# Interface substitutions in a minibinder against a Methanosarcinales acylphosphatase

## The starting design and its site

The starting design is a 63-residue minibinder whose two helices lie against an acylphosphatase from Methanosarcinales. All structures are computer-generated, and effects on binding are predicted from them, not measured.

Target sequence, possibly one domain of the protein: MQKLRFTIKGSKVHDAGYRVLLVNKALSLGVNNFNTFNTYINSTQAVIAIIEAGDEVIEEFKNFVLTFTPKEAIVEDISFEGYKSTVPPIERVMQAFQMEQWGKGIPILLRMLEGQDKMLEKQDSLIKVTEKGFADMKTGFREVKEEIHLVRDDFREMFMHEVSELRGEIAEIKATLSRMQEAE

Starting binder sequence: LKEYIRIAEDEIAEAQSVLDLAERMYKKNRGTPYAGILFDSIITLRSILAYFRSAKSSFEALQ

Predicted starting complex, target first:
């Protein structure tokens, strides 16, 4: 088992589909421990990827990173270094992506549903529609709204679990930094 | 959802504070045995900040 940290820098590496590309590749290789996130290094956009896997999988992932870039990305540098810290389970970044994608998509869907509700109200006031057709449309809107509430509940549960874990990680780092300061 | 946004904000502030310290210590310790651990701590803290900032934005969008 090897641990590597990849640093992908460029003028356009955020919001270009890089993190999704990397997670999908890690999943396809059966990687269980993986993280990726956006950051800045000296004011330059960077995507960090951290992977733990067997040597063959690591080499395949390295080759993928070097040969495939998202169409919209402008990559200026790719580097690799050994990584010594714990690589989190890939489920953490998958949950974060799920939250991120739903957070972007649900407001758009809600605005579309609001537009349809206003259209249905206008039609009801201007043109008679069959009671069944109108009822079916209202049922469909209610079912989508109910599913959105279930997503919100799922987000709350995932978030509170991760808060507990991440607070522990922050506290451990604080303790490590304090020990270093005292040893000086 | 406002409660969860507040929790995320508190964690962002705490993680940012620890990150600022780690970055200062890293600059002072670049040539020492501590540099590797400090850099890894910085990467971990930036990952944590990315998570909480994303979560905060998602909860704000769902209000």
């Amino acid at each position: 088992m090897q641990k590597l940290r990849f640093t992908i820098k460029g003028s356009k590496v955020h919001d270009a589909g890089y993190r999704v590309l990397l997670v999908n590749k890690a999943l396809s290789l059966g990687v269980n421990n993986f993280n990726t996130f956006n950051t800045y290094i000296n004011s330059t956009q960077a995507v960090i990827a951290i992977i733990e896997a067997g040597d063959e999988v690591i080499e395949e992932f390295k080759n993928f990173v070097l040969t495939f870039t998202p169409k919209e990305a402008i990559v200026e540098d790719i580097s690799f270094e050994g990584y010594k810290s714990t690589v989190p389970p890939i489920e953490r970044v998958m949950q974060a992506f799920q939250m991120e994608q739903w957070g972007k998509g649900i407001p758009i869907l809600l605005r579309m549903l609001e537009g349809q509700d206003k259209m249905l109200e206008k039609q009801d006031s201007l043109i008679k529609v069959t009671e069944k057709g109108f009822a079916d449309m209202k049922t469909g809107f209610r079912e989508v709204k109910e599913e959105i509430h279930l997503v919100r509940d799922d987000f709350r549960e995932m978030f509170m679990h991760e808060v507990s874990e991440l607070r522990g990680e922050i506290a451990e780092i604080k303790a490590t930094l304090s020990r270093m300061q005292e040893a000086e | 959802l406002k409660e969860y946004i507040r929790i995320a904000e508190d964690e962002i502030a705490e993680a940012q504070s620890v990150l600022d310290l780690a970055e200062r210590m890293y600059k002072k310790n670049r040539g020492t045995p501590y540099a590797g651990i400090l850099f890894d701590s910085i990467i971990t803290l930036r990952s944590i900040l990315a998570y909480f900032r994303s979560a905060k934005s998602s909860f704000e969008a769902l209000q």

Binder helix 1 follows a helical stretch of the target from Arg156 to Gln181, covering hydrophobic side chains, while binder Glu11 and Glu14 form salt bridges with target Arg167 and Lys174. Helix 2 shares that stretch and also reaches target strand residues Arg5 and Phe37 and the helix bearing target Ala96 and Met99.

Each candidate carries binder substitutions made in the current lead, initially the starting design, and is compared with it.

## The central contacts and the surface near target Leu177

Following substitution of alanine 22 to lysine and tyrosine 51 to leucine, predicted binding is greatly reduced. In the lead, binder Ala22 touches target Leu177, and binder Tyr51 lies against target Ala96, Glu162 and Leu166. The candidate cannot be placed reliably, so a charge beside a hydrophobic residue and the loss of an aromatic ring are only possible causes.

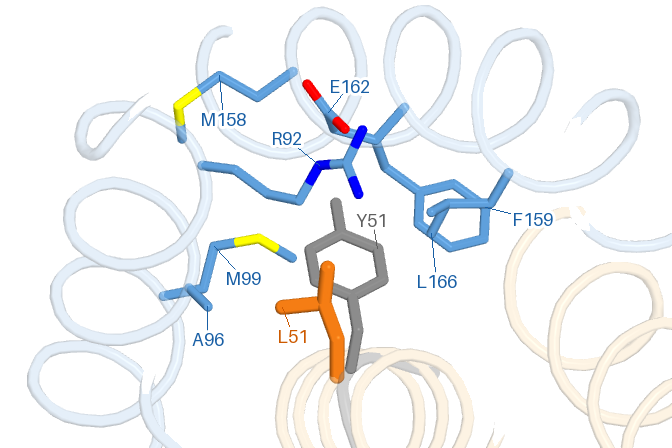
Tyrosine 51 to leucine, overlaid on the earlier design's pose, with the old side chain gray, the new one orange and target residues including Ala96, Glu162 and Leu166 blue. Throughout, dashed lines are the polar contacts of just the one model drawn; the text follows the consensus of the predictions, so the two can differ.

The candidate with tyrosine 51 to isoleucine and phenylalanine 52 to tryptophan is expected to lose affinity. Binder Phe52 sits among target Phe159, Val163 and Leu166. Tryptophan may crowd that site, and branched isoleucine may replace a flat ring poorly, but the modelled placement is too uncertain to tell.

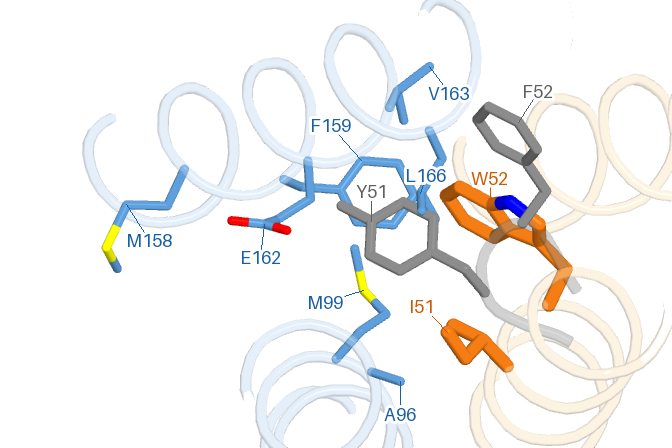
Tyrosine 51 to isoleucine and phenylalanine 52 to tryptophan, with target Phe159, Glu162, Val163 and Leu166.

Where methionine 25 is changed to glutamate and tyrosine 34 to tryptophan, predicted affinity is preserved. Binder position 25 gives up packing with target Leu177, Met180 and Gln181 and brings a negative charge near target Glu184, while either ring at binder position 34 meets target Met180. The contacts do not explain this tolerance. The starting design remains the lead.

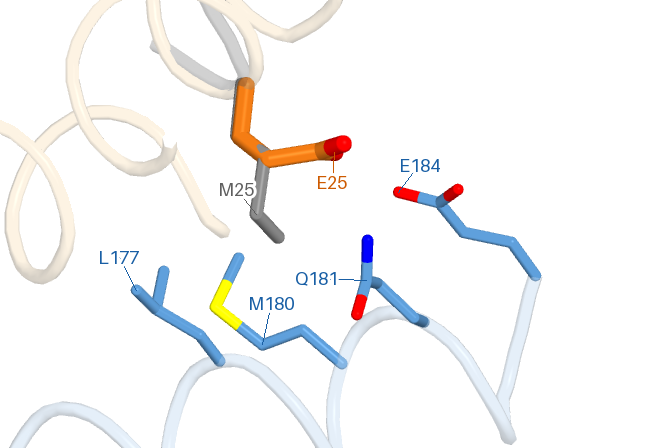
Methionine 25 to glutamate, with target Leu177, Met180, Gln181 and Glu184.

## The region around target Arg156 and Met99

If tyrosine 4 were changed to glutamate and serine 58 to methionine, binding would be expected to improve. Binder Glu4 keeps the tyrosine's contacts with target Arg156 and Phe159, loses target Met160, and forms a salt bridge with that arginine. Binder Met58 trades a hydrogen bond to the target Met99 backbone for packing against target Met99, Trp102, Gly103 and Phe155. Charge pairing and a better-filled hydrophobic site may both contribute, and this candidate becomes the current lead.

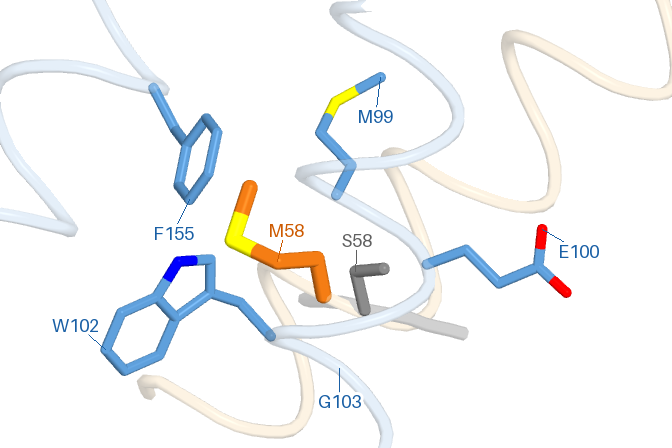
Serine 58 to methionine, with target Met99, Trp102, Gly103 and Phe155.

Following substitution of leucine 1 to phenylalanine and glutamate 4 to arginine, modelled binding is reduced. Binder Phe1 retains target Arg152 but loses target Arg156, and binder Arg4 replaces the salt bridge with two neighbouring positive charges. Repulsion is a plausible cause, though its effect is not isolated.

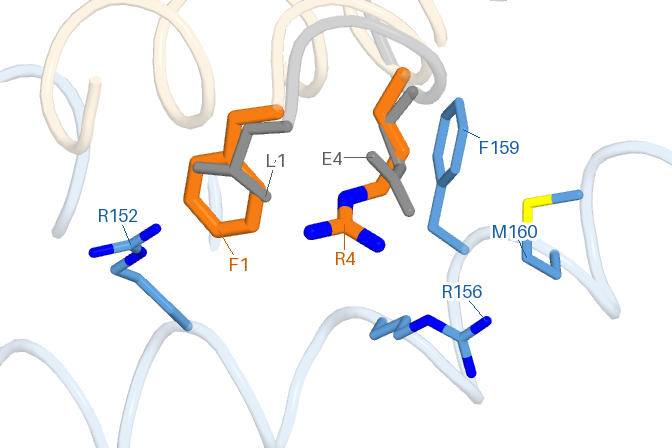
Glutamate 4 to arginine and leucine 1 to phenylalanine, with target Arg152, Arg156 and Phe159.

The candidate with isoleucine 7 to valine and phenylalanine 39 to valine is predicted to keep the lead's affinity. Binder Val7 no longer reaches target Met160 but still meets target Phe159 and Val163. Binder Val39 only grazes target Arg5, against which the phenylalanine rests. The trimmed contacts appear dispensable, but neither substitution is adopted from this candidate.

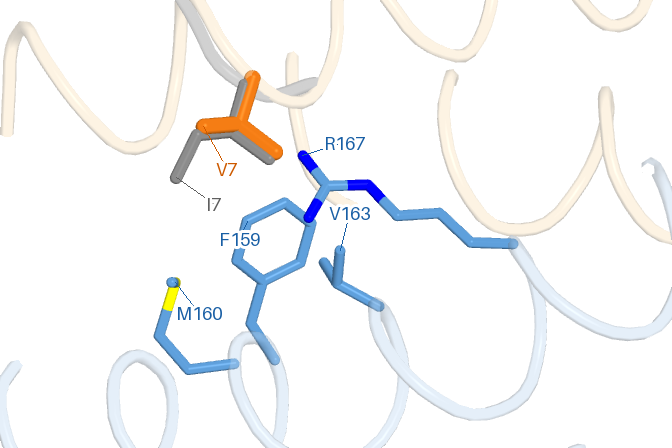
Isoleucine 7 to valine, with target Phe159, Met160 and Val163.

## The target's strands and neighbouring surfaces

Where arginine 46 is changed to tyrosine and serine 54 to aspartate, computed affinity holds about level. Binder Tyr46 stays against target Phe37 but lacks the arginine's hydrogen bond to target Thr39. Binder position 54, previously in slight contact, now carries a like charge near target Glu100, with no evident net cost.

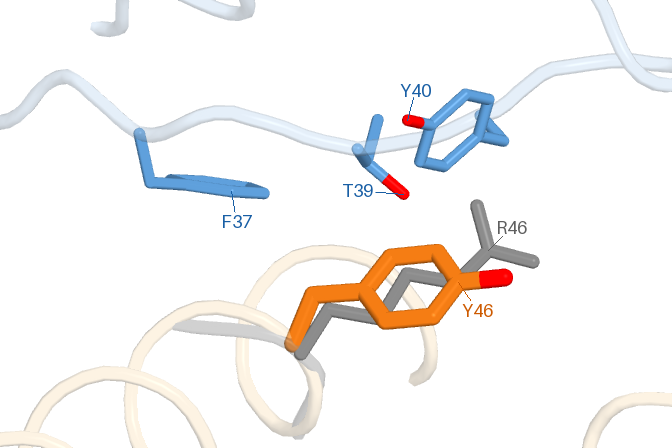
Arginine 46 to tyrosine, with target Phe37, Thr39 and Tyr40.

If leucine 1 were changed to tyrosine and arginine 46 to lysine, predicted binding would be essentially untouched. Binder Tyr1 keeps contact with target Arg152 and Arg156 and adds a hydrogen bond to the former's backbone. Binder Lys46 retains target Phe37 but loses the bond to target Thr39. These changes may cancel, or each may matter little.

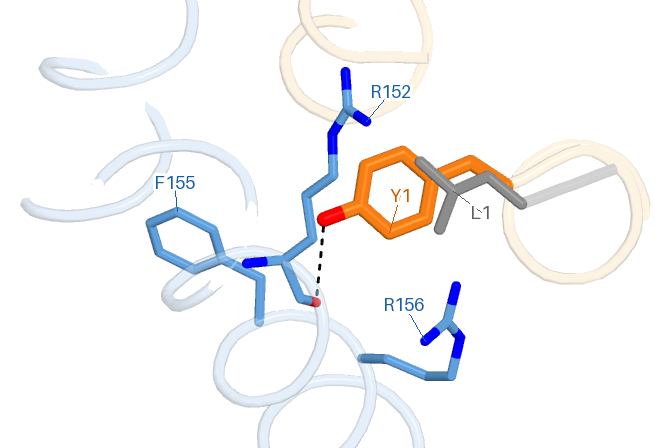
Leucine 1 to tyrosine, with target Arg152, Phe155 and Arg156.

Following substitution of threonine 44 to tyrosine and serine 54 to asparagine, modelled binding is about the same. Binder Tyr44 still meets target Ile173, reaches target Pro88, and exchanges a hydrogen bond to target Tyr83 for bonds to target Arg92 and Glu169. Binder Asn54 settles against target Glu100. The added contacts bring no predicted gain, perhaps because polar groups must shed water to pair. The lead is unchanged.

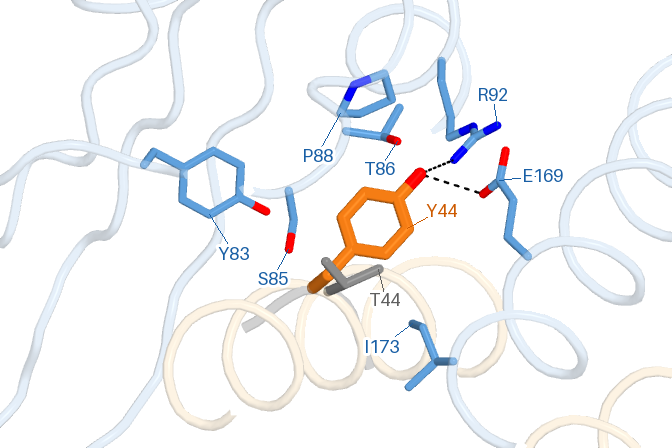
Threonine 44 to tyrosine, with target Tyr83, Pro88, Arg92, Glu169 and Ile173.

## The pocket between target Met99 and Leu166

The candidate with valine 18 to phenylalanine and tyrosine 51 to histidine is predicted to lose a great deal of affinity. In the lead, binder Val18 touches target Lys174, and binder Tyr51 lies among target Arg92, Met99, Glu162 and Leu166. No dependable arrangement emerges for the candidate. Phenylalanine may be too bulky, or histidine too small and polar for the pocket.

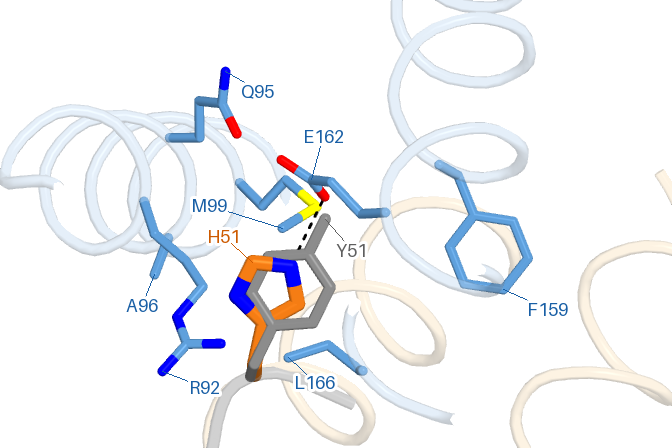
Tyrosine 51 to histidine, with target Arg92, Met99, Glu162 and Leu166.

Where arginine 46 is changed to glutamate, tyrosine 51 to tryptophan and serine 57 to phenylalanine, predicted affinity climbs. Binder Trp51 keeps the tyrosine's partners, adds target Ala96, Met158 and Phe159, and hydrogen-bonds to target Gln95 and the target Arg92 backbone. Binder Phe57 lies on target Gly103 and Lys104, where serine has no consistent partner. Binder Glu46 preserves the contacts with target Phe37 and Thr39. Greater burial by the aromatic rings is a plausible explanation, although no single substitution can be credited. All three enter the current lead.

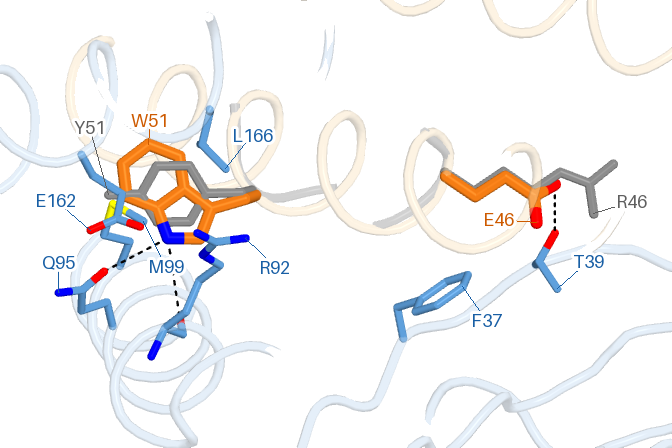
Tyrosine 51 to tryptophan and arginine 46 to glutamate, with target Phe37, Thr39, Arg92, Gln95 and Met99.

If tryptophan 51 were changed to tyrosine and phenylalanine 52 to leucine, binding would be expected to stay much the same. Binder Tyr51 loses target Met158, Phe159 and the backbone hydrogen bond but still bonds to target Gln95. Binder Leu52 retains only target Leu166. This suggests that tryptophan is not essential to the preceding gain, though the lead keeps it.

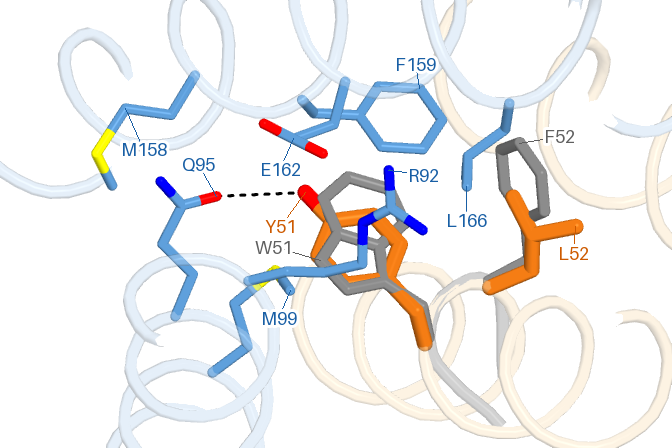
Tryptophan 51 to tyrosine and phenylalanine 52 to leucine, with target Gln95, Met158, Phe159 and Leu166.

## Along the target's helical face

Following substitution of alanine 8 to tryptophan and leucine 62 to histidine, computed binding is reduced. Binder position 8 shifts from target Phe159 to target Val163, and binder Glu4 and Ile7 also lose that phenylalanine. Binder His62 keeps target Ile106 and Arg152 and adds target His149. The large tryptophan may unseat helix 1, or histidine may suit its partly hydrophobic site less well than leucine.

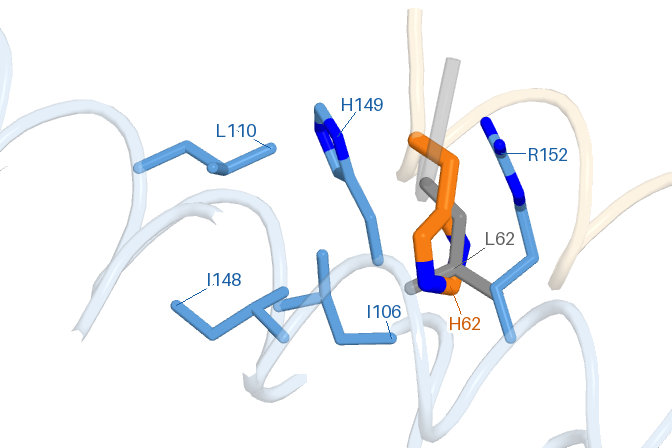
Leucine 62 to histidine, with target Ile106, His149 and Arg152.

The candidate with tryptophan 51 to tyrosine and methionine 58 to serine is expected to lose affinity. Binder Tyr51 covers less of the pocket and lacks the tryptophan's hydrogen bonds. Binder Ser58 regains its bond to the target Met99 backbone but cannot reach target Trp102 or Phe155. Since Tyr51 is tolerated alongside Leu52 in the binder, losing methionine is the likelier cause, although this remains an inference.

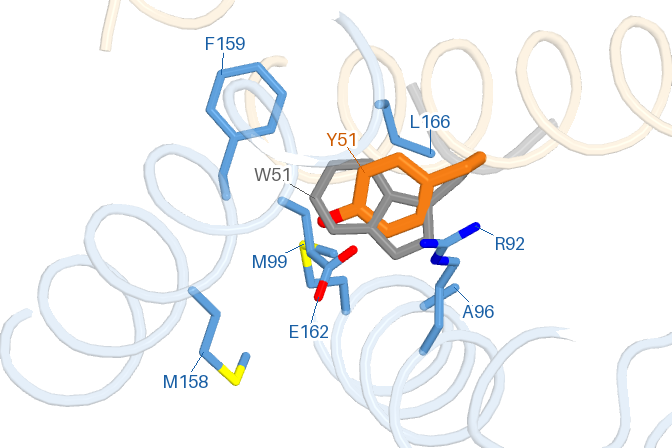
Tryptophan 51 to tyrosine, with target Arg92, Met99, Met158 and Phe159.

Where leucine 21 is changed to methionine and alanine 22 to serine, modelled affinity is preserved. Binder Met21 takes over the leucine's contact with target Leu177, while binder Ser22 only brushes that residue and target Ile173. Methionine probably supplies similar hydrophobic cover, and the lead stands.

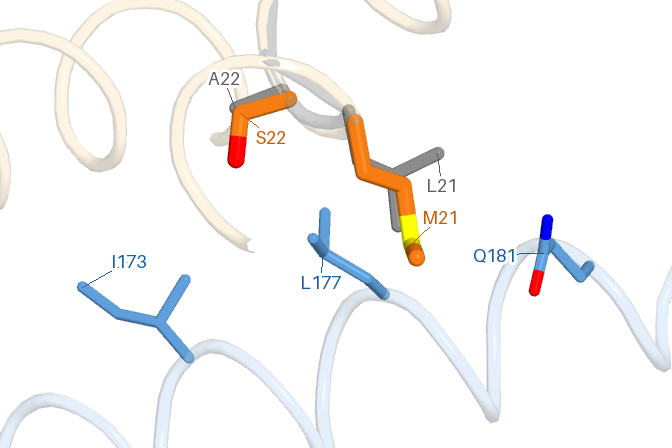
Leucine 21 to methionine and alanine 22 to serine, with target Ile173, Leu177 and Gln181.

If alanine 8 were changed to serine and phenylalanine 39 to valine, predicted binding would improve. Binder Ser8 and Val39 make only glancing contact with target Phe159 and Arg5, respectively, where their predecessors sit closer. Elsewhere, binder Ser41 gains target Ile173, and binder Trp51 loses its hydrogen bond to target Gln95. These contacts offer no clear explanation, and neither substitution is tested alone. Both are carried forward.

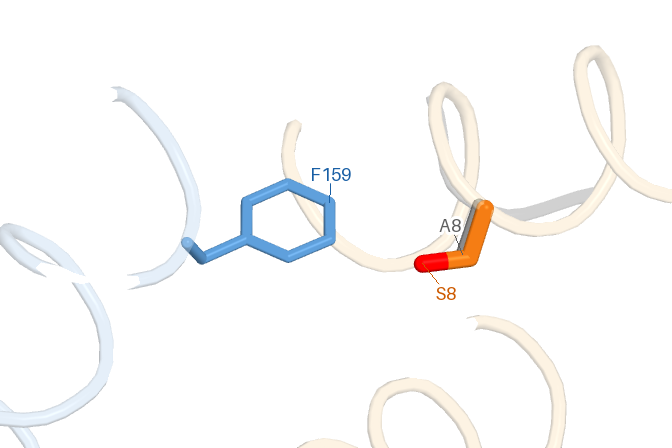
Alanine 8 to serine, with target Phe159.

## The interface as a whole

This last candidate is the best overall and is predicted to bind far better than the start. It differs by binder Glu4, Ser8, Val39, Glu46, Trp51, Phe57 and Met58.

Final binder sequence: LKEEIRISEDEIAEAQSVLDLAERMYKKNRGTPYAGILVDSIITLESILAWFRSAKFMFEALQ

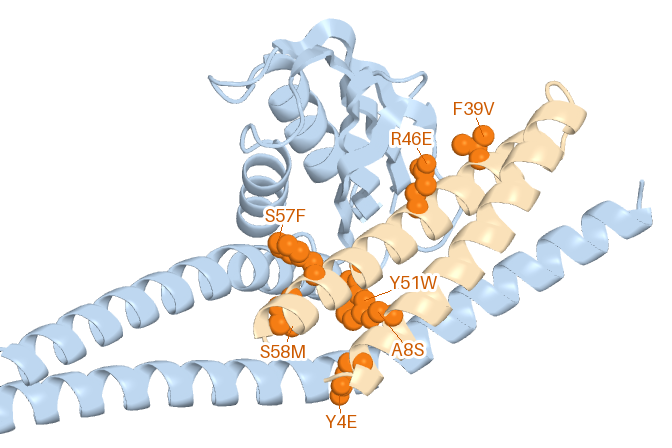
The final complex, with the target pale blue, the binder pale orange and side chains that differ from the start as orange spheres.

The predictions favor a binder that fills the hydrophobic surface between the target's helices. That means tryptophan or tyrosine at binder position 51 and a long nonpolar side chain such as methionine at 58, with Phe57, Phe59 and Leu62 alongside. On binder helix 1, they favor a small residue at 8 and glutamate at 4 opposite target Arg156; binder Glu11 and Glu14, never varied, supply further salt bridges. Binder positions 21, 25, 34, 44, 46 and 54 appear more permissive, and 39 needs no aromatic ring.

The choices to avoid in the binder are leucine, isoleucine or histidine at 51, serine at 58, a positive charge at 4 and bulk at 8. Each comes paired with another substitution, so its individual predicted cost is uncertain.